User: A lone tryptophan sits among acidic residues at this site on UPF0473 protein EROP_13370, from Bacillota. How does the starting nanobody meet that surface?

Target: MLDSNSLYVKDENGEEVKMTILFTFDAPEGAQYVVFQKAGSEDGEIYASRYNDEGELIPIGSDEEWDMVEEVINTFIEDEENAED

Nanobody: DVQLVESGGGLVQAGGSLRLSCAASGFTFSKYTMYWGRQAPGKGREWVSGINGSGSITAYASSVKGRFTISRDNAKNTLYLQMNNLKPEDTALYYCARVRLRKSGRRFYITFHWGQGTQVTVSS

Reply: Its CDR3 pairs backbone to backbone with target G44 and I46, and reaches the helix bearing that tryptophan, W66. CDR2 covers target F76. Numbering is sequential along each chain, not by an antibody scheme. All structures and binding effects here are model predictions, and experiments might disagree.

User: What do the binder swaps G53->S, I57->M and Y109->F do?

Reply: This mutant outperforms the start in silico and becomes the template, the design that further swaps build on. S53 hydrogen-bonds to target E78, where glycine has no stable contact. M57 still covers target T75 and F76, and F109 still lies against target G44 and E45. The new bond may explain the gain, but no swap is isolated.

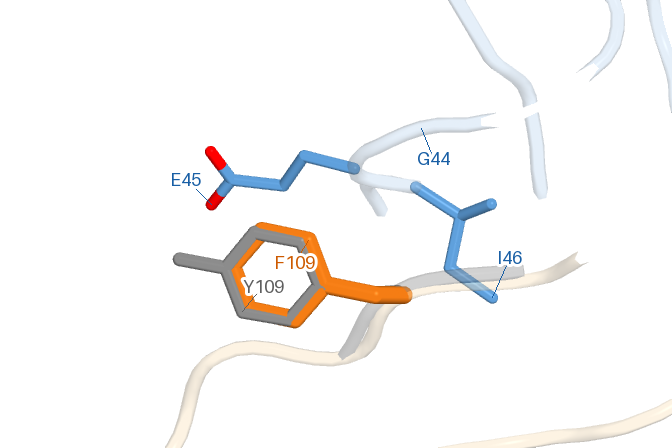
Y109->F beside target G44, E45 and I46, with the old side chain gray, the new one orange and target residues blue. Dashes in these pictures mark polar contacts in a single prediction; a bond that most other predictions lack is treated as absent in the text.

User: And G50->I with R107->K?

Reply: The predicted effect is strongly positive, and both join the template. Glycine only grazes target F76, whereas I50 nestles against F23, F76 and I77. K107 stays against target E45 without arginine's salt bridge. Filling a hydrophobic gap seems the likelier benefit, though the swaps come together.

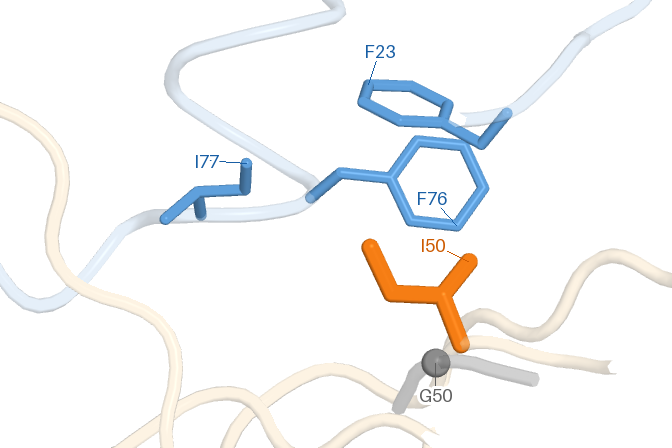
G50->I with target F23, F76 and I77.

User: What about L101->P?

Reply: The predicted effect is neutral, so leucine stays. Proline keeps target I77 and trades I73 and N74 for D79, while binder R106 loses its salt bridge to target D67. The contacts don't explain why this comes out even.

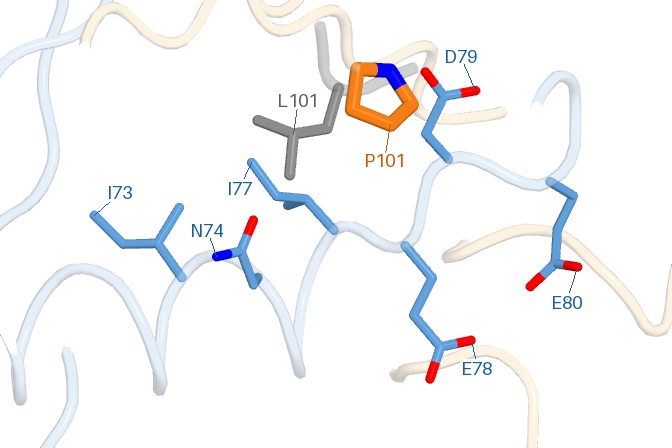
L101->P near target I73, N74, I77 and D79.

User: How does F108->L fare?

Reply: It outperforms the template in silico and is carried forward. Leucine preserves the backbone bond to target I46 and the packing against I46, E70 and I73, while touching W66 instead of N74. The salt bridge to target E70 passes from binder R106 to K103. A smaller, more pliable hydrophobic side chain may fit this helix better than a ring.

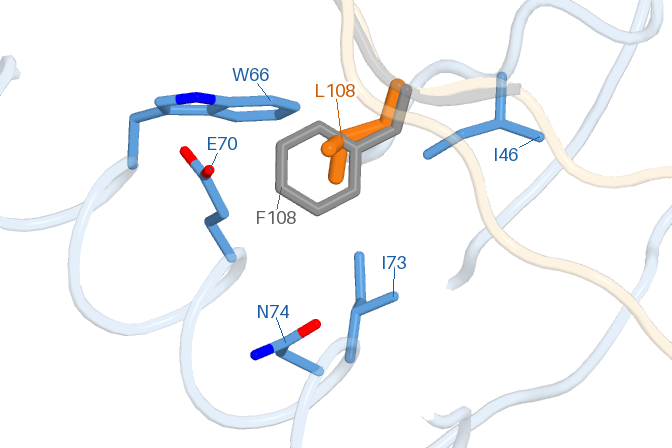
F108->L among target I46, W66, E70, I73 and N74.

User: And R106->K?

Reply: The mutant is level with the template in silico and is not kept. Arginine's salt bridge to target D67 disappears and lysine finds no lasting partner, suggesting that this charge pair contributes little.

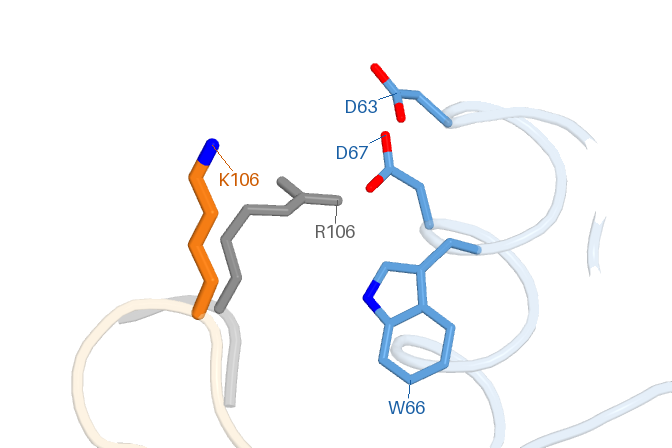
R106->K near target D63, W66 and D67.

User: What happens with L101->R, K107->N and L108->R?

Reply: The predicted effect is strongly negative. The arginines form salt bridges with target D79 and E70, but both give up packing against I73. Position 108 also loses target W66 and its backbone bond to I46, and N107 hardly reaches target E45. Even on an acidic target, added charge apparently cannot replace that close fit.

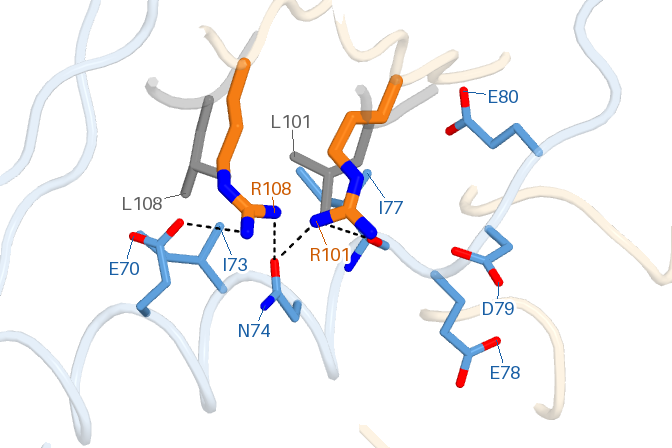
L101->R and L108->R with target E70, I73, N74, I77 and D79.

User: How about Y35->L with F109->Y?

Reply: This pair underperforms in silico. Binder Y35 rests against target L22 and hydrogen-bonds to its backbone; leucine, shorter and lacking a hydroxyl, only brushes it. Y109 keeps phenylalanine's contacts with target D43, G44 and E45, so suspicion falls on position 35.

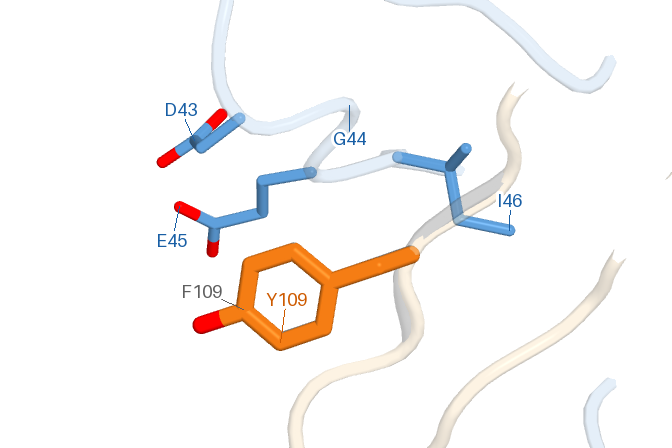
F109->Y along target D43, G44, E45 and I46.

User: And Y35->D with I110->R?

Reply: The mutant underperforms by a wide margin in silico. No reliable bound arrangement emerges, so its contacts are unknown. In the template, both positions touch target L22, and binder I110 also meets target I46 and I77. Burying charges among those hydrophobic residues is plausibly costly.

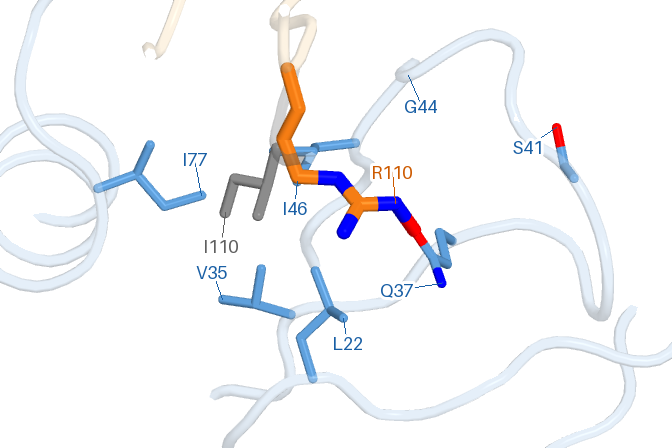
I110->R with target L22, Q37, G44, I46 and I77.

User: What do M57->Y and I110->F give?

Reply: A large negative predicted effect. Y57 keeps target F76 but shifts from T75 to V72, and binder A59 loses target F76. F110 retains the backbone bond to target G44 and gains F23, but loses I77 and the bond to Q37. Either ring may be too bulky for its place.

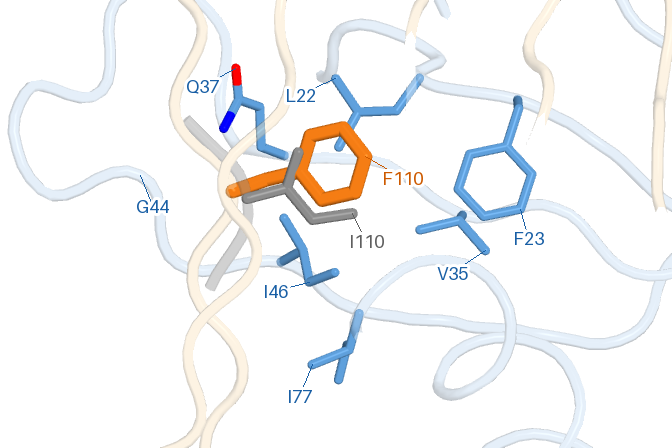
I110->F among target L22, F23, Q37, I46 and I77.

User: What about S53->R?

Reply: Performance in silico is essentially unchanged, and serine stays. A salt bridge to target E78 replaces serine's hydrogen bonds, while binder T33 loses its own bond to that glutamate. It looks like an even exchange of polar contacts.

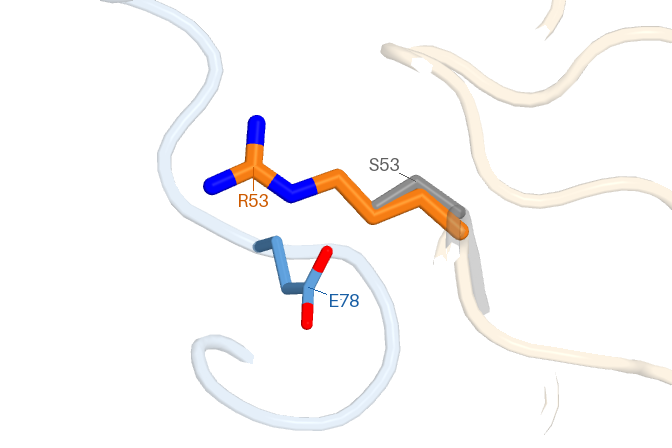
S53->R beside target E78.

User: And S53->L, L101->N and R106->Y together?

Reply: Their predicted effect is negative. L53 touches target E78 without serine's hydrogen bonds. N101 bonds to the backbone of target I77 but gives up I73, N74 and E80, and Y106 drops the bridge to target D67. The cost cannot be assigned to one swap.

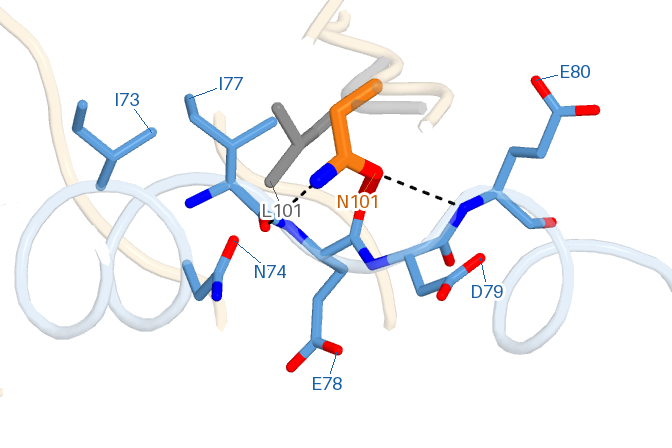
L101->N near target I73, N74, I77 and E80.

User: How does K107->H do?

Reply: It underperforms the template in silico. Histidine adds a hydrogen bond to target E45, which lysine only leans on, but neighboring contacts shift: binder I110 loses target Q37 and I77, while binder T111 and F112 gain target D43. That rearrangement may outweigh the added bond.

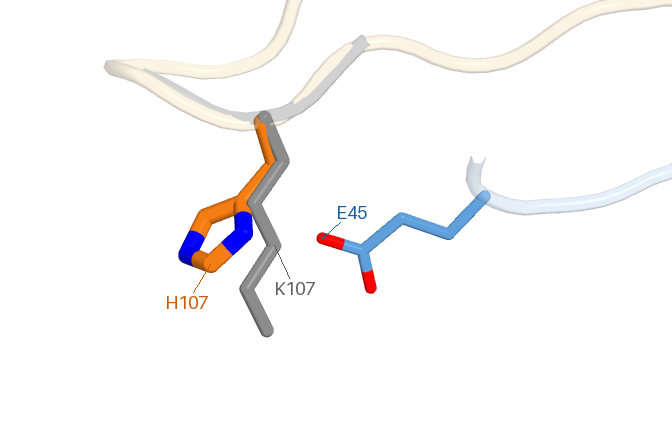
K107->H beside target E45.

User: What comes of Y32->H, T58->V and R102->K?

Reply: The predicted effect is negligible, so none is kept. H32 picks up target A83, V58 skims target F76 just as threonine does, and K102 loses target E80. These positions appear peripheral.

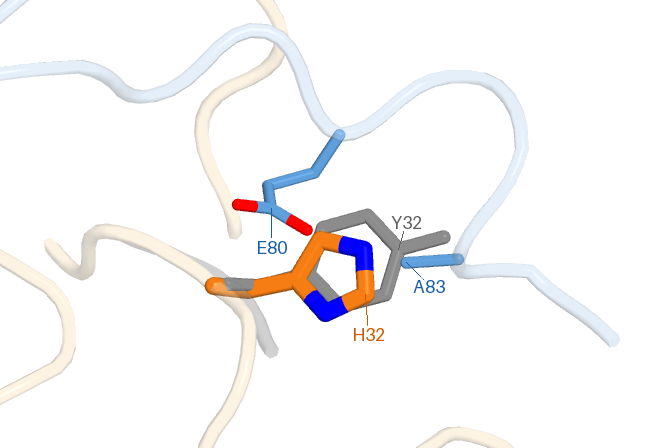
Y32->H near target E80 and A83.

User: And R100->K with F109->Y?

Reply: The mutant roughly matches the template in silico and does not replace it. K100 turns a glancing contact with target E80 into a salt bridge, and Y109 covers the same target loop as phenylalanine. Either ring seems acceptable, which further implicates Y35->L in the earlier pairing.

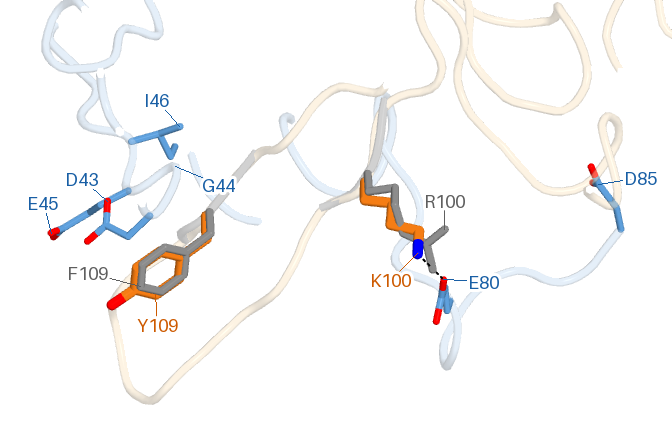
F109->Y and R100->K with target D43, G44, E45 and E80.

User: What about S53->G with F112->W?

Reply: In silico, it underperforms. G53 keeps the backbone bond to target E78 but lacks serine's side-chain bond. W112 still touches target L22, yet binder I110 loses target L22 and Q37. The missing hydroxyl, crowding by the larger ring, or both could be responsible.

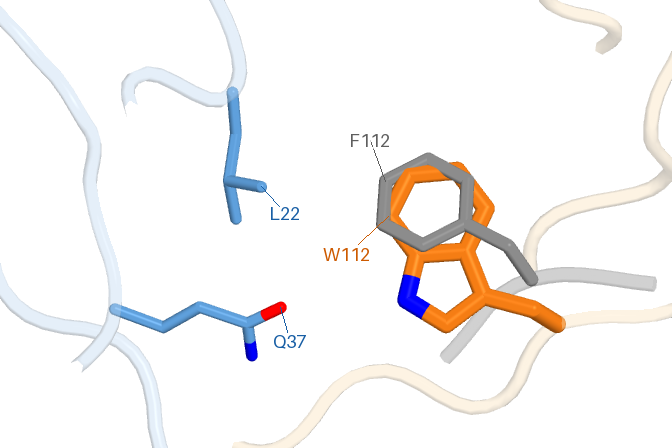
F112->W beside target L22 and Q37.

User: How do R106->N and L108->I fare?

Reply: The predicted effect is sharply negative. N106 loses target D67. I108 holds target I46 but no longer reaches W66, E70 or I73, and binder L101 lets go of target I73 and N74. Since R106->K loses the same salt bridge harmlessly, the likelier cause is isoleucine, which branches closer to the backbone than leucine.

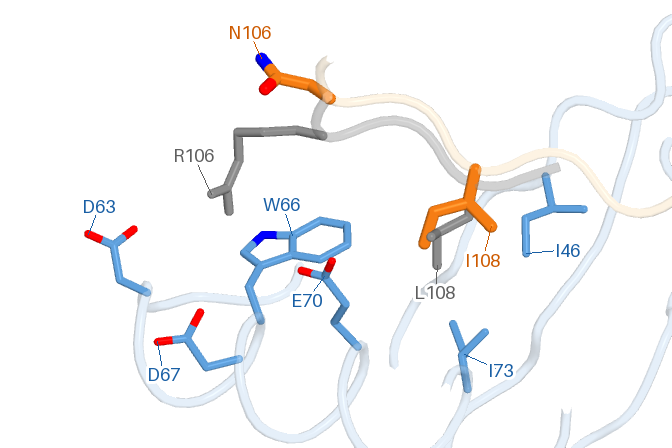
L108->I and R106->N with target I46, W66, D67, E70 and I73.

User: And I50->G, K107->R and I110->L?

Reply: This mutant underperforms heavily in silico. Glycine removes the packing against target F23, F76 and I77, while L110 keeps target I46 and I77 but loses L22 and Q37. R107 restores the salt bridge to target E45, which apparently cannot make up for the lost hydrophobic contact.

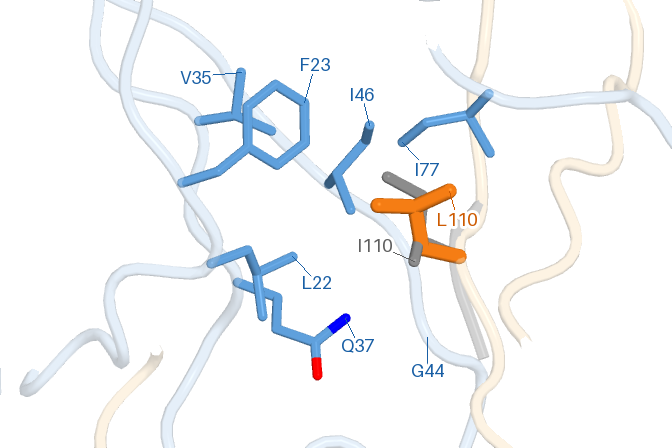
I110->L among target L22, Q37, G44, I46 and I77.

User: Which design is best overall, and what does this target want?

Reply: The template carrying G50->I, G53->S, I57->M, R107->K, F108->L and Y109->F is best. It far outperforms the start in silico, with a confidently predicted interface.

Its sequence: DVQLVESGGGLVQAGGSLRLSCAASGFTFSKYTMYWGRQAPGKGREWVSIINSSGSMTAYASSVKGRFTISRDNAKNTLYLQMNNLKPEDTALYYCARVRLRKSGRKLFITFHWGQGTQVTVSS

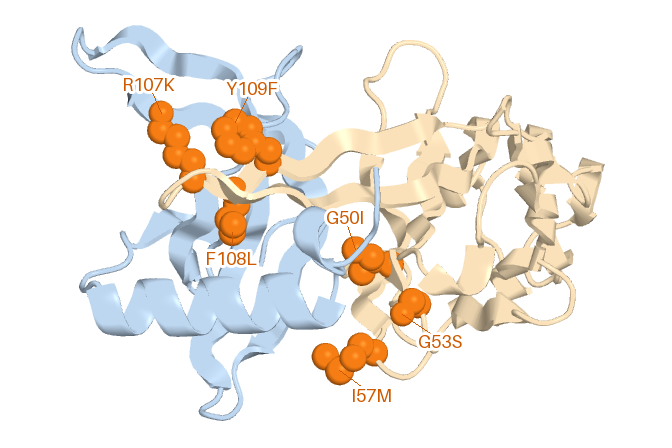
The final complex, with the target pale blue, the binder pale orange and side chains that differ from the start as orange spheres.

The predictions favor well-fitted aliphatic side chains at the center: binder I50 against target F23, F76 and I77, binder L108 between target I46 and the W66 helix, and binder I110 against target L22, I46 and I77. Of these, only L108 is supported by a single swap. Around them, the favored designs keep CDR3's backbone pairing with target G44 and I46, binder Y35 bonded to target L22, a polar partner for target E78 at binder position 53, and lysine over histidine at 107.

Binder positions 32, 58, 100, 102, 106 and 109 appear to tolerate similar side chains. The predictions argue against emptying position 50, putting charges at 35, 108 or 110, reshaping the side chains at 108 or 110, and trading hydrophobic packing for salt bridges, however acidic the target is.